An exposed β-strand asks a binder for precisely aligned backbone hydrogen bonds, while the hydrophobic and polar side chains beside it ask for a surface of matching shape and chemistry. This site on 7,8-dihydroneopterin aldolase from Chitinophagaceae posed both problems to a 68-residue minibinder. All structures and binding effects described here were computed and would need confirming by experiment.

Target sequence: MLKIELHNLWFHAHHGLYEEEKVLGGNFNMDITLFYQPRGIPNQISDTVDYSAVYALVKNRMTKPEPLLETLVMNICNEILEKFSIAEEITVSIKKTTPPIIGFTGSVSVTYTTNRKAGI

Starting binder: QYTPEQIERMLQILINFAESMDGSEVVEELSSERSDELTRRRVRLASGRDVDVELILAGPLTGRITIH

Backbone model:
Amino acid sequence: MLKIELHNLWFHAHHGLYEEEKVLGGNFNMDITLFYQPRGIPNQISDTVDYSAVYALVKNRMTKPEPLLETLVMNICNEILEKFSIAEEITVSIKKTTPPIIGFTGSVSVTYTTNRKAGI
Amino acid sequence: QYTPEQIERMLQILINFAESMDGSEVVEELSSERSDELTRRRVRLASGRDVDVELILAGPLTGRITIH
Repeated sequence: MLKIELHNLWFHAHHGLYEEEKVLGGNFNMDITLFYQPRGIPNQISDTVDYSAVYALVKNRMTKPEPLLETLVMNICNEILEKFSIAEEITVSIKKTTPPIIGFTGSVSVTYTTNRKAGI
Repeated sequence: QYTPEQIERMLQILINFAESMDGSEVVEELSSERSDELTRRRVRLASGRDVDVELILAGPLTGRITIH
């Protein structure tokens, strides 16, 4: 099993239920973990999952506003599984760093894990 | 058990992906660390962004790209 990790991906996007979020947007940090079974030791780009293709898929999805972070992260995981058939397990974590909540100084995150055997 | 040549090839694959994700080429190696369980390289891209590429050999073979 080979693990692929993309760390510290930053996006400005308009996800959320609050009007301020829909209009002004917010900053989101994302980490992606993907597991697959390689057929051998990778020695060229075609022997592994294309990290930049995964990034492009996620970047495109982040441009489409979603009210709930839970829905967003689940849709991203499912889209990666659908697009990358060799992927066996996906974990995506999204952190909203500036929620528009008066007096709140923390952050909010959602993490979702799914695999190809889901529903068996 | 990976040879130094296999490790370097896999690191170069990760660097190529980081360049593709960022849209610019590596212009400088900032640091390099190697042990039996980890090989890490920090590089600067022409965009001015720094990226860590790592091969983690403890547990499942892991390729990691961290954008700064």

In the starting model, binder residues 61 to 67, comprising strand 4 and the loop residue before it, paired with the target backbone at K3, E5 and H7. The binder's helix 1 lay across the target surface from I41 to Y55, and both helix and strand touched target Y51.

Step 1 swapped F to Q at position 17, in helix 1, and computed binding went down. Binder F17 had rested against target I45, T48, D50 and Y51, whereas the glutamine variant could not be placed reliably. In this background, the loss of the ring's packing may have gone uncompensated.

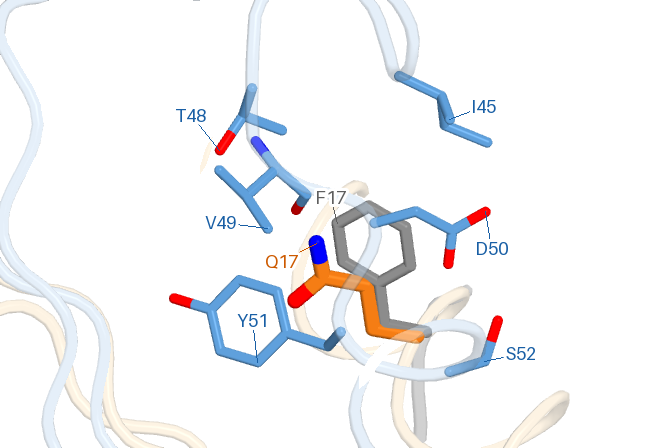
F to Q at position 17, overlaid on the earlier pose near target I45, T48, D50 and Y51, with the old side chain gray, the new one orange and target residues blue. These views use one predicted model apiece and draw its polar contacts as dashes; the text goes by what most predictions agree on, which may be fewer bonds.

Step 2 combined P to Y at position 60 with I to N at position 65, giving a far poorer predicted binder. The binder's loop residue P60 had only grazed target M1 and F35, but its I65 had paired with the backbone of target E5 and H7 and packed against L6 and Y51. No dependable complex emerged. A polar amide in that hydrophobic contact was a plausible cause, though the swaps were not separated.

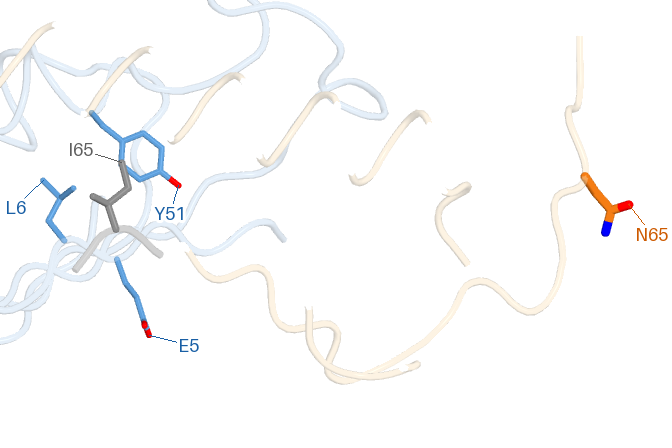
I to N at position 65, overlaid on the earlier pose beside target E5, L6 and Y51.

Step 3, L to P at position 14, was predicted to impair binding. Binder L14 had leaned on target Y51, and the variant's placement was uncertain. Proline lacks the backbone NH that a helix uses, so it may have distorted helix 1 as well as removing that contact.

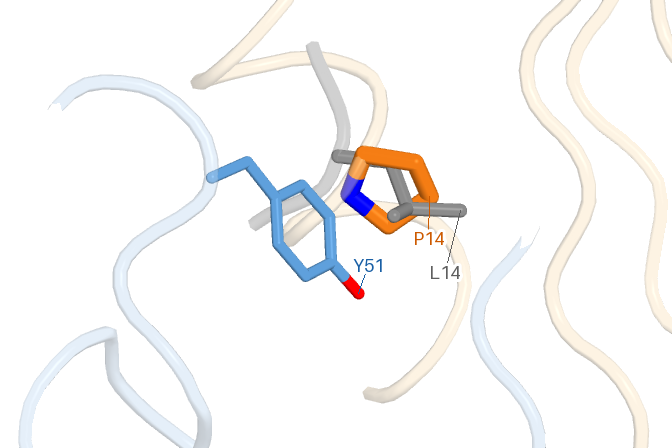
L to P at position 14, beside target Y51.

In step 4, F to D at position 17 ranked lower than the starting design. The ring's contacts with target I45, T48, D50 and Y51 gave way to no well-defined arrangement. A carboxylate is costly to bury and might also have been repelled by target D50.

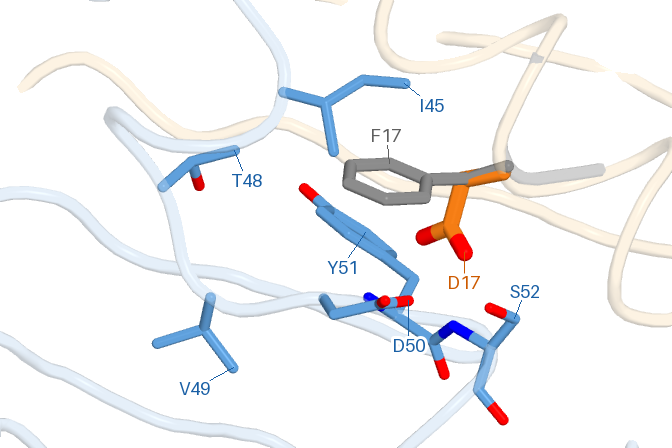
F to D at position 17, overlaid on the earlier pose near target I45, T48, D50 and Y51.

Step 5 swapped S to E at position 20, and computed binding went up. Binder S20 had scarcely reached target S52 from helix 1, while the longer glutamate hydrogen-bonded to it. That bond apparently outweighed the nearby negative charge of target D50. This variant became the current lead.

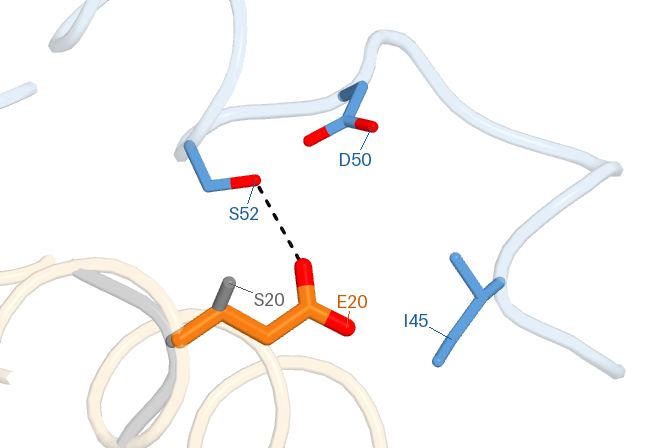
S to E at position 20, with target I45, D50 and S52.

Step 6, Y to W at position 2, left predicted binding essentially unchanged. In the binder's N-terminal loop, tyrosine had touched target I41, and the larger indole covered P42 as well. The extra contact brought no clear benefit, and the current lead stayed.

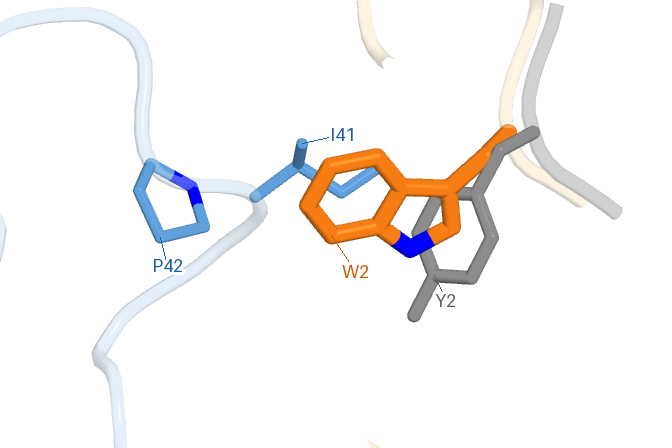
Y to W at position 2, with target I41 and P42.

Step 7 paired Y to W at position 2 with N to T at position 16 and was computed to be favorable. Binder W2 again spanned target I41 and P42, and T16 in helix 1 settled against target I45, which asparagine had only brushed. Since tryptophan alone had been neutral, threonine probably made the difference, alone or with it, perhaps by offering a methyl group to the isoleucine. Both swaps were kept.

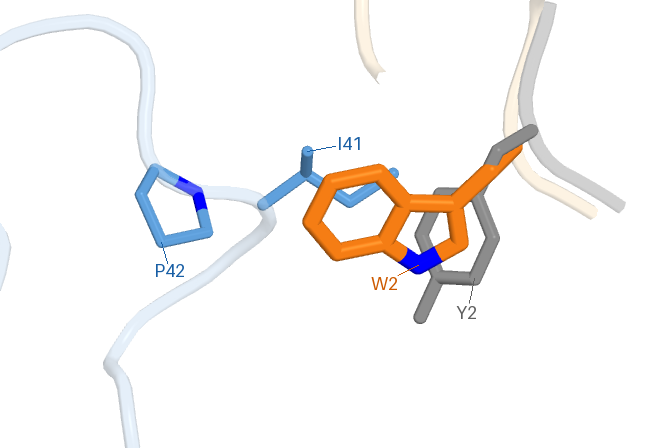
Y to W at position 2 in the paired variant, beside target I41 and P42.

Step 8 brought together W to M at position 2, T to W at position 62 and I to F at position 65, and computed binding fell sharply. Binder W2 had covered target I41 and P42, binder T62 had lain across target K3 and E5, and binder I65 had met target L6 and Y51. The variant had no trustworthy bound model. Two bulky aromatics may have crowded the strand pairing, but no single swap could be blamed.

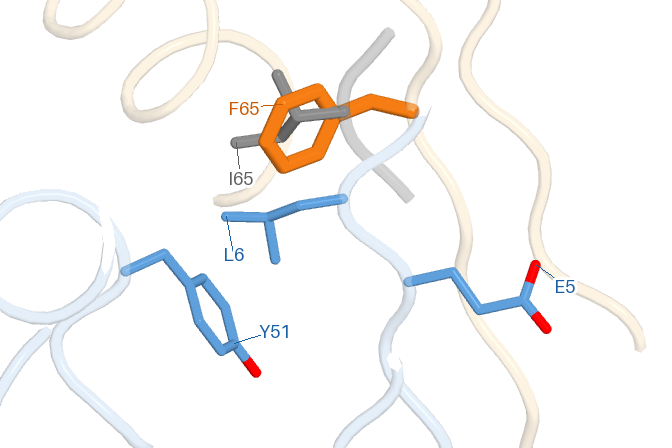
I to F at position 65, with target E5, L6 and Y51.

Step 9 made three swaps, I to N at position 13, F to Q at position 17 and L to I at position 55, and ranked about level with the current lead. Binder N13 barely reached target I45, where isoleucine had packed against Q44 and I45. Binder Q17 kept contact with target Y51 and hydrogen-bonded to the backbone of Y51 and S52 and to the S52 side chain. Binder position 55, in strand 3, made no lasting contact either way, while binder Q6, R9 and M10 lost their packing on target I41, N43 and P42. The new bonds may have offset these losses, and glutamine at position 17 evidently depended on its context. None of the swaps was kept.

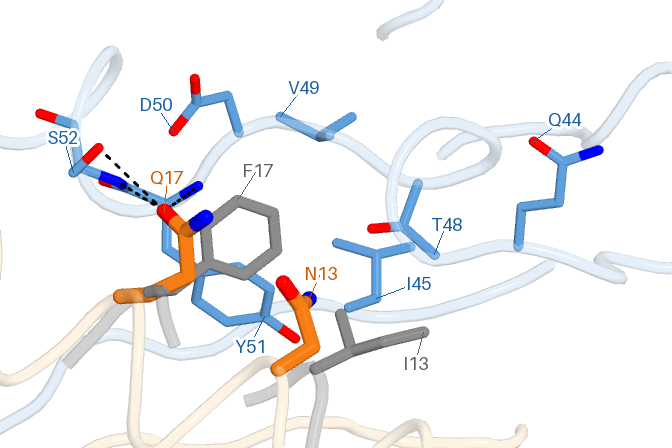
F to Q at position 17 and I to N at position 13, near target Q44, I45, Y51 and S52.

In step 10, R to W at position 9, I to K at position 13 and I to K at position 67 were predicted to impair binding severely. Binder R9 had hydrogen-bonded to target N43, binder I13 had packed against target Q44 and I45, and the backbone of binder I67 had bonded to target H7 and N8. Disturbing helix and strand together may have been too much, but without a reliable complex the cause stayed unresolved.

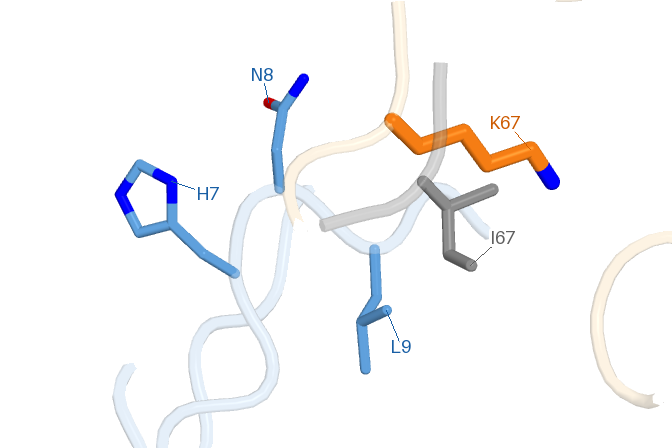
I to K at position 67, with target H7, N8 and L9.

Step 11 combined F to A at position 17, E to G at position 37 and G to S at position 63, producing a better predicted binder. Binder S63 retained the backbone pairing with target K3 and E5 and offered a side-chain hydrogen bond to target Y51, where glycine had used its backbone. Binder A17 touched only target Y51, and loop position 37 had no steady contact before or after. Elsewhere, binder E20 gained packing against target S52, while binder I13 and T16 lost theirs on target I45. The small alanine and new hydroxyl may have fitted better around the tyrosine, although no swap was isolated. All three entered the current lead.

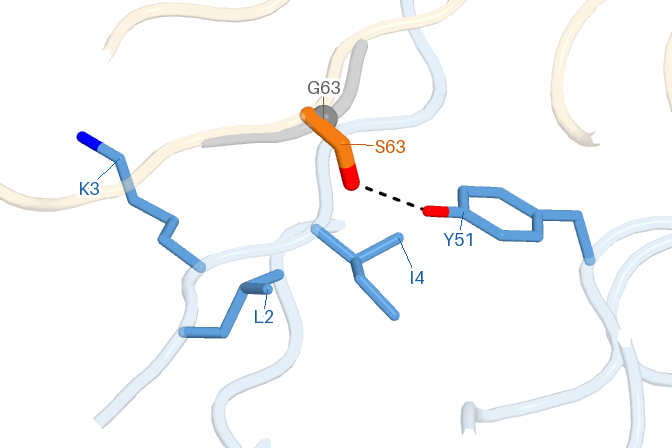
G to S at position 63, with target L2, K3, I4 and Y51.

Step 12, L to V at position 14 with M to V at position 21, ranked far lower. Binder L14 had touched target Y51, and binder M21 had reached target L6, S52 and Y55. The variant could not be positioned with confidence. Valine is shorter than either residue and less suited to a helix, so both reach and helix stability may have suffered.

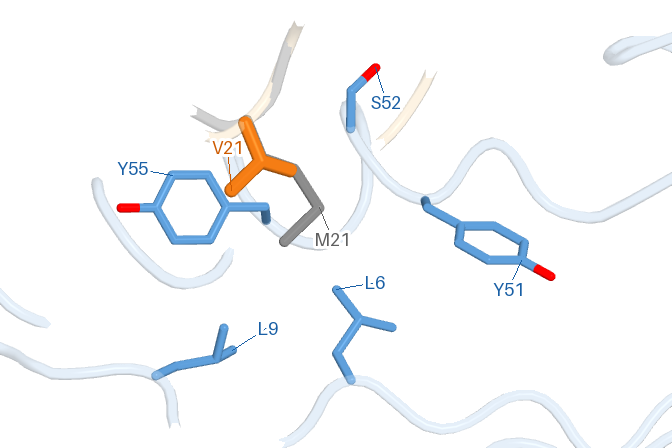
M to V at position 21, near target L6, Y51, S52 and Y55.

Step 13 swapped M to A at position 21 and L to G at position 61, a pair computed to be strongly unfavorable. It removed the side chains that had met target L6, S52 and Y55 from the helix and target L2 from the loop, leaving no convincing bound arrangement. Glycine might also have loosened the backbone pairing with target K3.

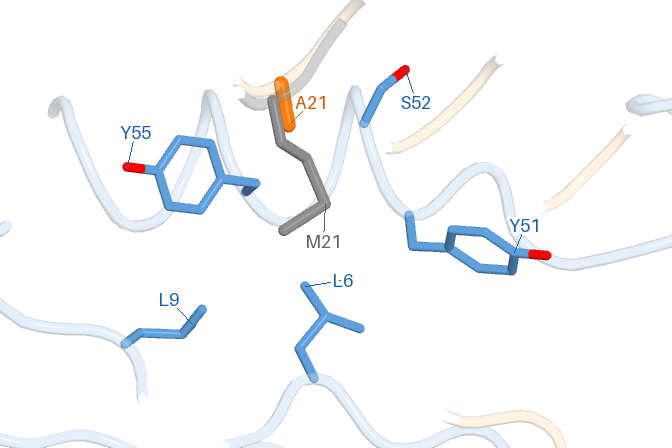
M to A at position 21, near target L6, Y51, S52 and Y55.

With A to H at position 17 in step 14, computed binding went down. Where alanine had touched only target Y51, histidine also packed against I45 and D50 and hydrogen-bonded to T48. Binder M10 gained contact with target T48, and binder I13 and T16 with target I45. These added contacts did not explain the result, though burying a polar imidazole may have carried a cost.

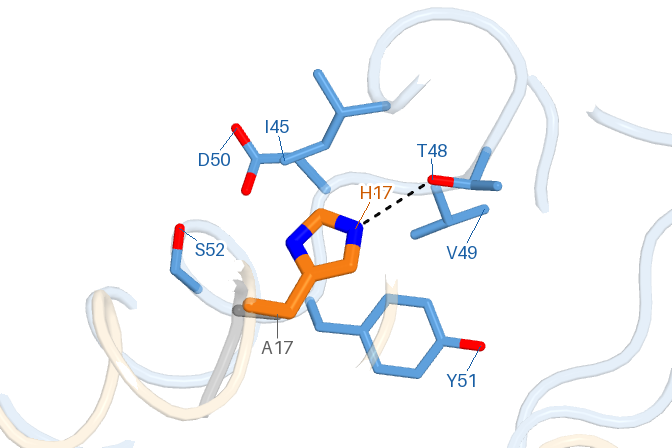
A to H at position 17, among target I45, T48, D50 and Y51.

Step 15 introduced A to Q at position 17, S to F at position 31 and S to K at position 63, and gave a much poorer predicted binder. Binder A17 and S63 had both contacted target Y51, while binder S31, in strand 1, had no regular partner on the target. The new binding geometry was uncertain. Lysine may have been too long for the space serine occupied, although the other swaps could have contributed.

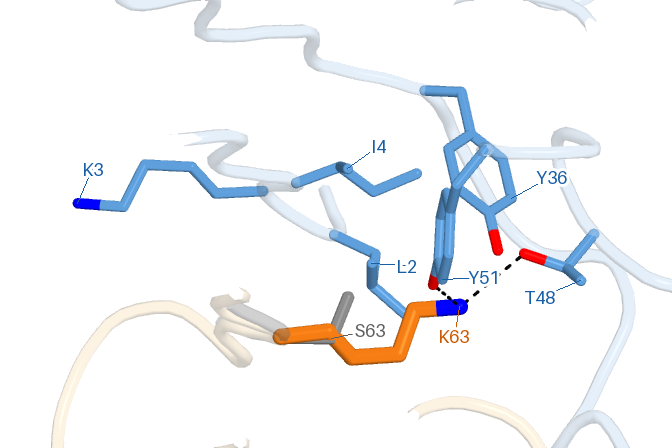
S to K at position 63, near target K3, I4, Y36, T48 and Y51.

In step 16, W to Y at position 2, A to Q at position 17 and E to A at position 20 together ranked far below the current lead. They altered the contacts with target I41, P42 and Y51 and removed the side chain bonded to target S52. No credible complex resulted. Losing that bond was a reasonable suspect given step 5, but it was not tested alone here.

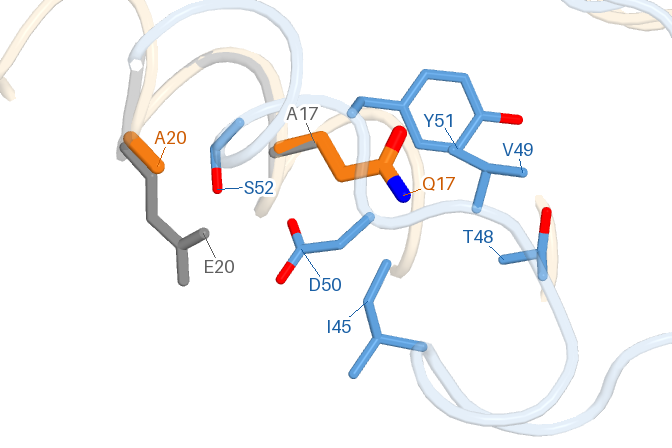
A to Q at position 17 and E to A at position 20, overlaid on the earlier pose near target D50, Y51 and S52.

Step 17 paired R to E at position 9 with L to F at position 61, and computed binding dropped steeply. Binder E9 hardly reached target N43, against which arginine had packed, although binder I13 picked up a contact there. Binder F61 kept the backbone bond to target K3 but lost leucine's packing on L2. The shorter acid, a poorly fitting ring or both may have been responsible.

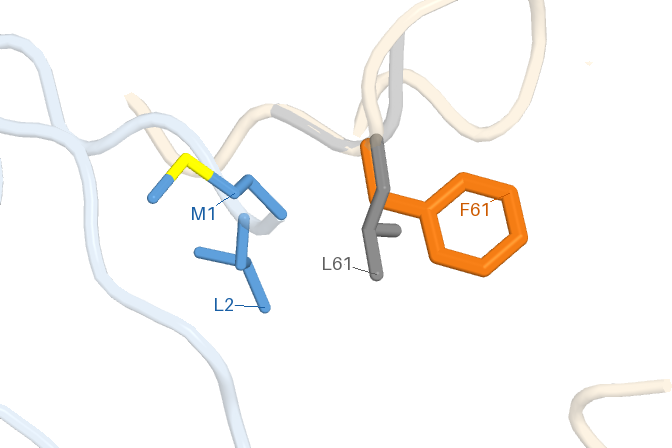
L to F at position 61, with target M1 and L2.

Step 18, M to V at position 21 with T to L at position 66, was predicted to impair binding greatly. Binder M21 had contacted target L6, S52 and Y55, and binder T66 had lain against target H7; the variant found no reliable placement. Shortening the methionine again looked costly, though it was never shortened on its own.

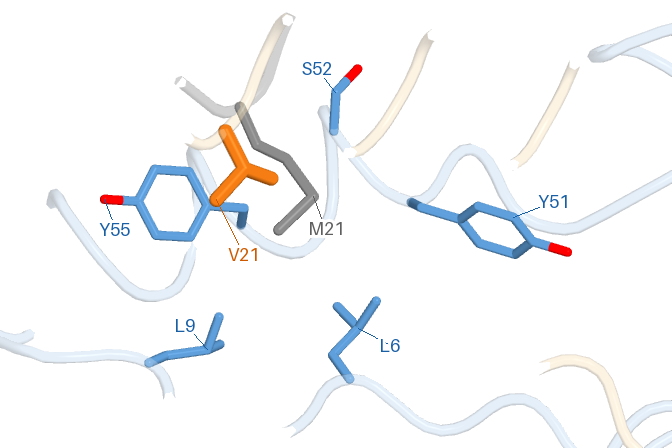
M to V at position 21, with target L6, L9, S52 and Y55.

Step 19 swapped R to N at position 9 and L to I at position 61, which together were predicted to improve binding. In place of arginine's packing, binder N9 hydrogen-bonded to both the backbone and side chain of target N43. Binder I61 preserved the packing on target L2 and the backbone bond to K3. An amide that can both donate and accept hydrogen bonds plausibly suited the target loop, but either swap could have contributed. Both were kept.

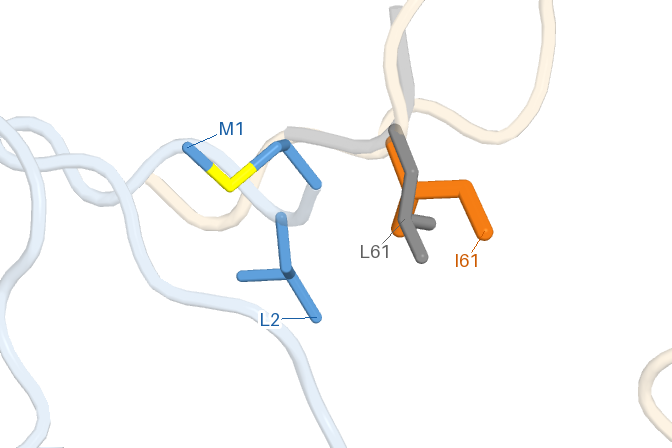
L to I at position 61, with target M1 and L2.

The design from step 19 was the best overall and a far better predicted binder than the start. It carried the new residues W2, N9, T16, A17, E20, G37, I61 and S63.

Final binder: QWTPEQIENMLQILITAAEEMDGSEVVEELSSERSDGLTRRRVRLASGRDVDVELILAGPITSRITIH

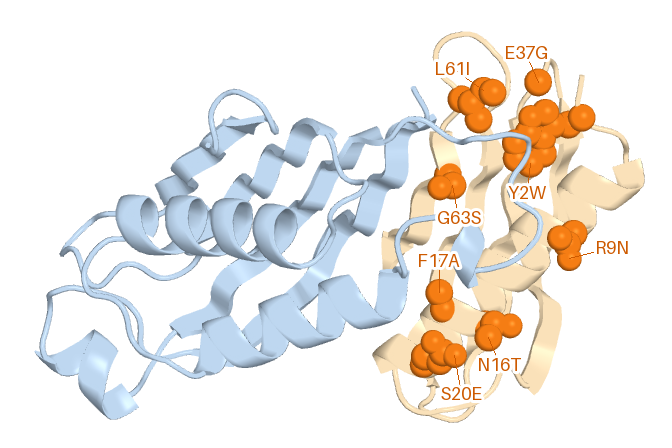
The whole final complex, with the target pale blue, the binder pale orange and side chains that differ from the start as orange spheres.

For this target, the predictions favored a strand paired with target K3, E5 and H7, alongside a helix that helped enclose target Y51. Along the binder's pairing segment, they favored an aliphatic residue at position 61 against target L2, a small residue such as serine at 63 beside target Y51, and isoleucine at 65 against target L6 and Y51. Binder T62, T66 and I67 stayed in every lead, as did R64, whose salt bridge to target E5 was never tested.

On the binder's helix, the predictions favored leucine at position 14, methionine at 21 reaching target L6 and Y55, and hydrogen-bonding partners for target S52 and N43, namely glutamate at 20 and asparagine at 9. Alanine sufficed at position 17 in company with S63 and G37, and W2 and T16 helped as a pair. The computed results argued against proline at 14 and aspartate or histidine at 17. Less directly, because the swaps came in groups, they argued against short residues at 21, glycine or phenylalanine at 61, lysine at 63, and polar or aromatic residues at 65. More contact alone did not reliably make a better predicted binder.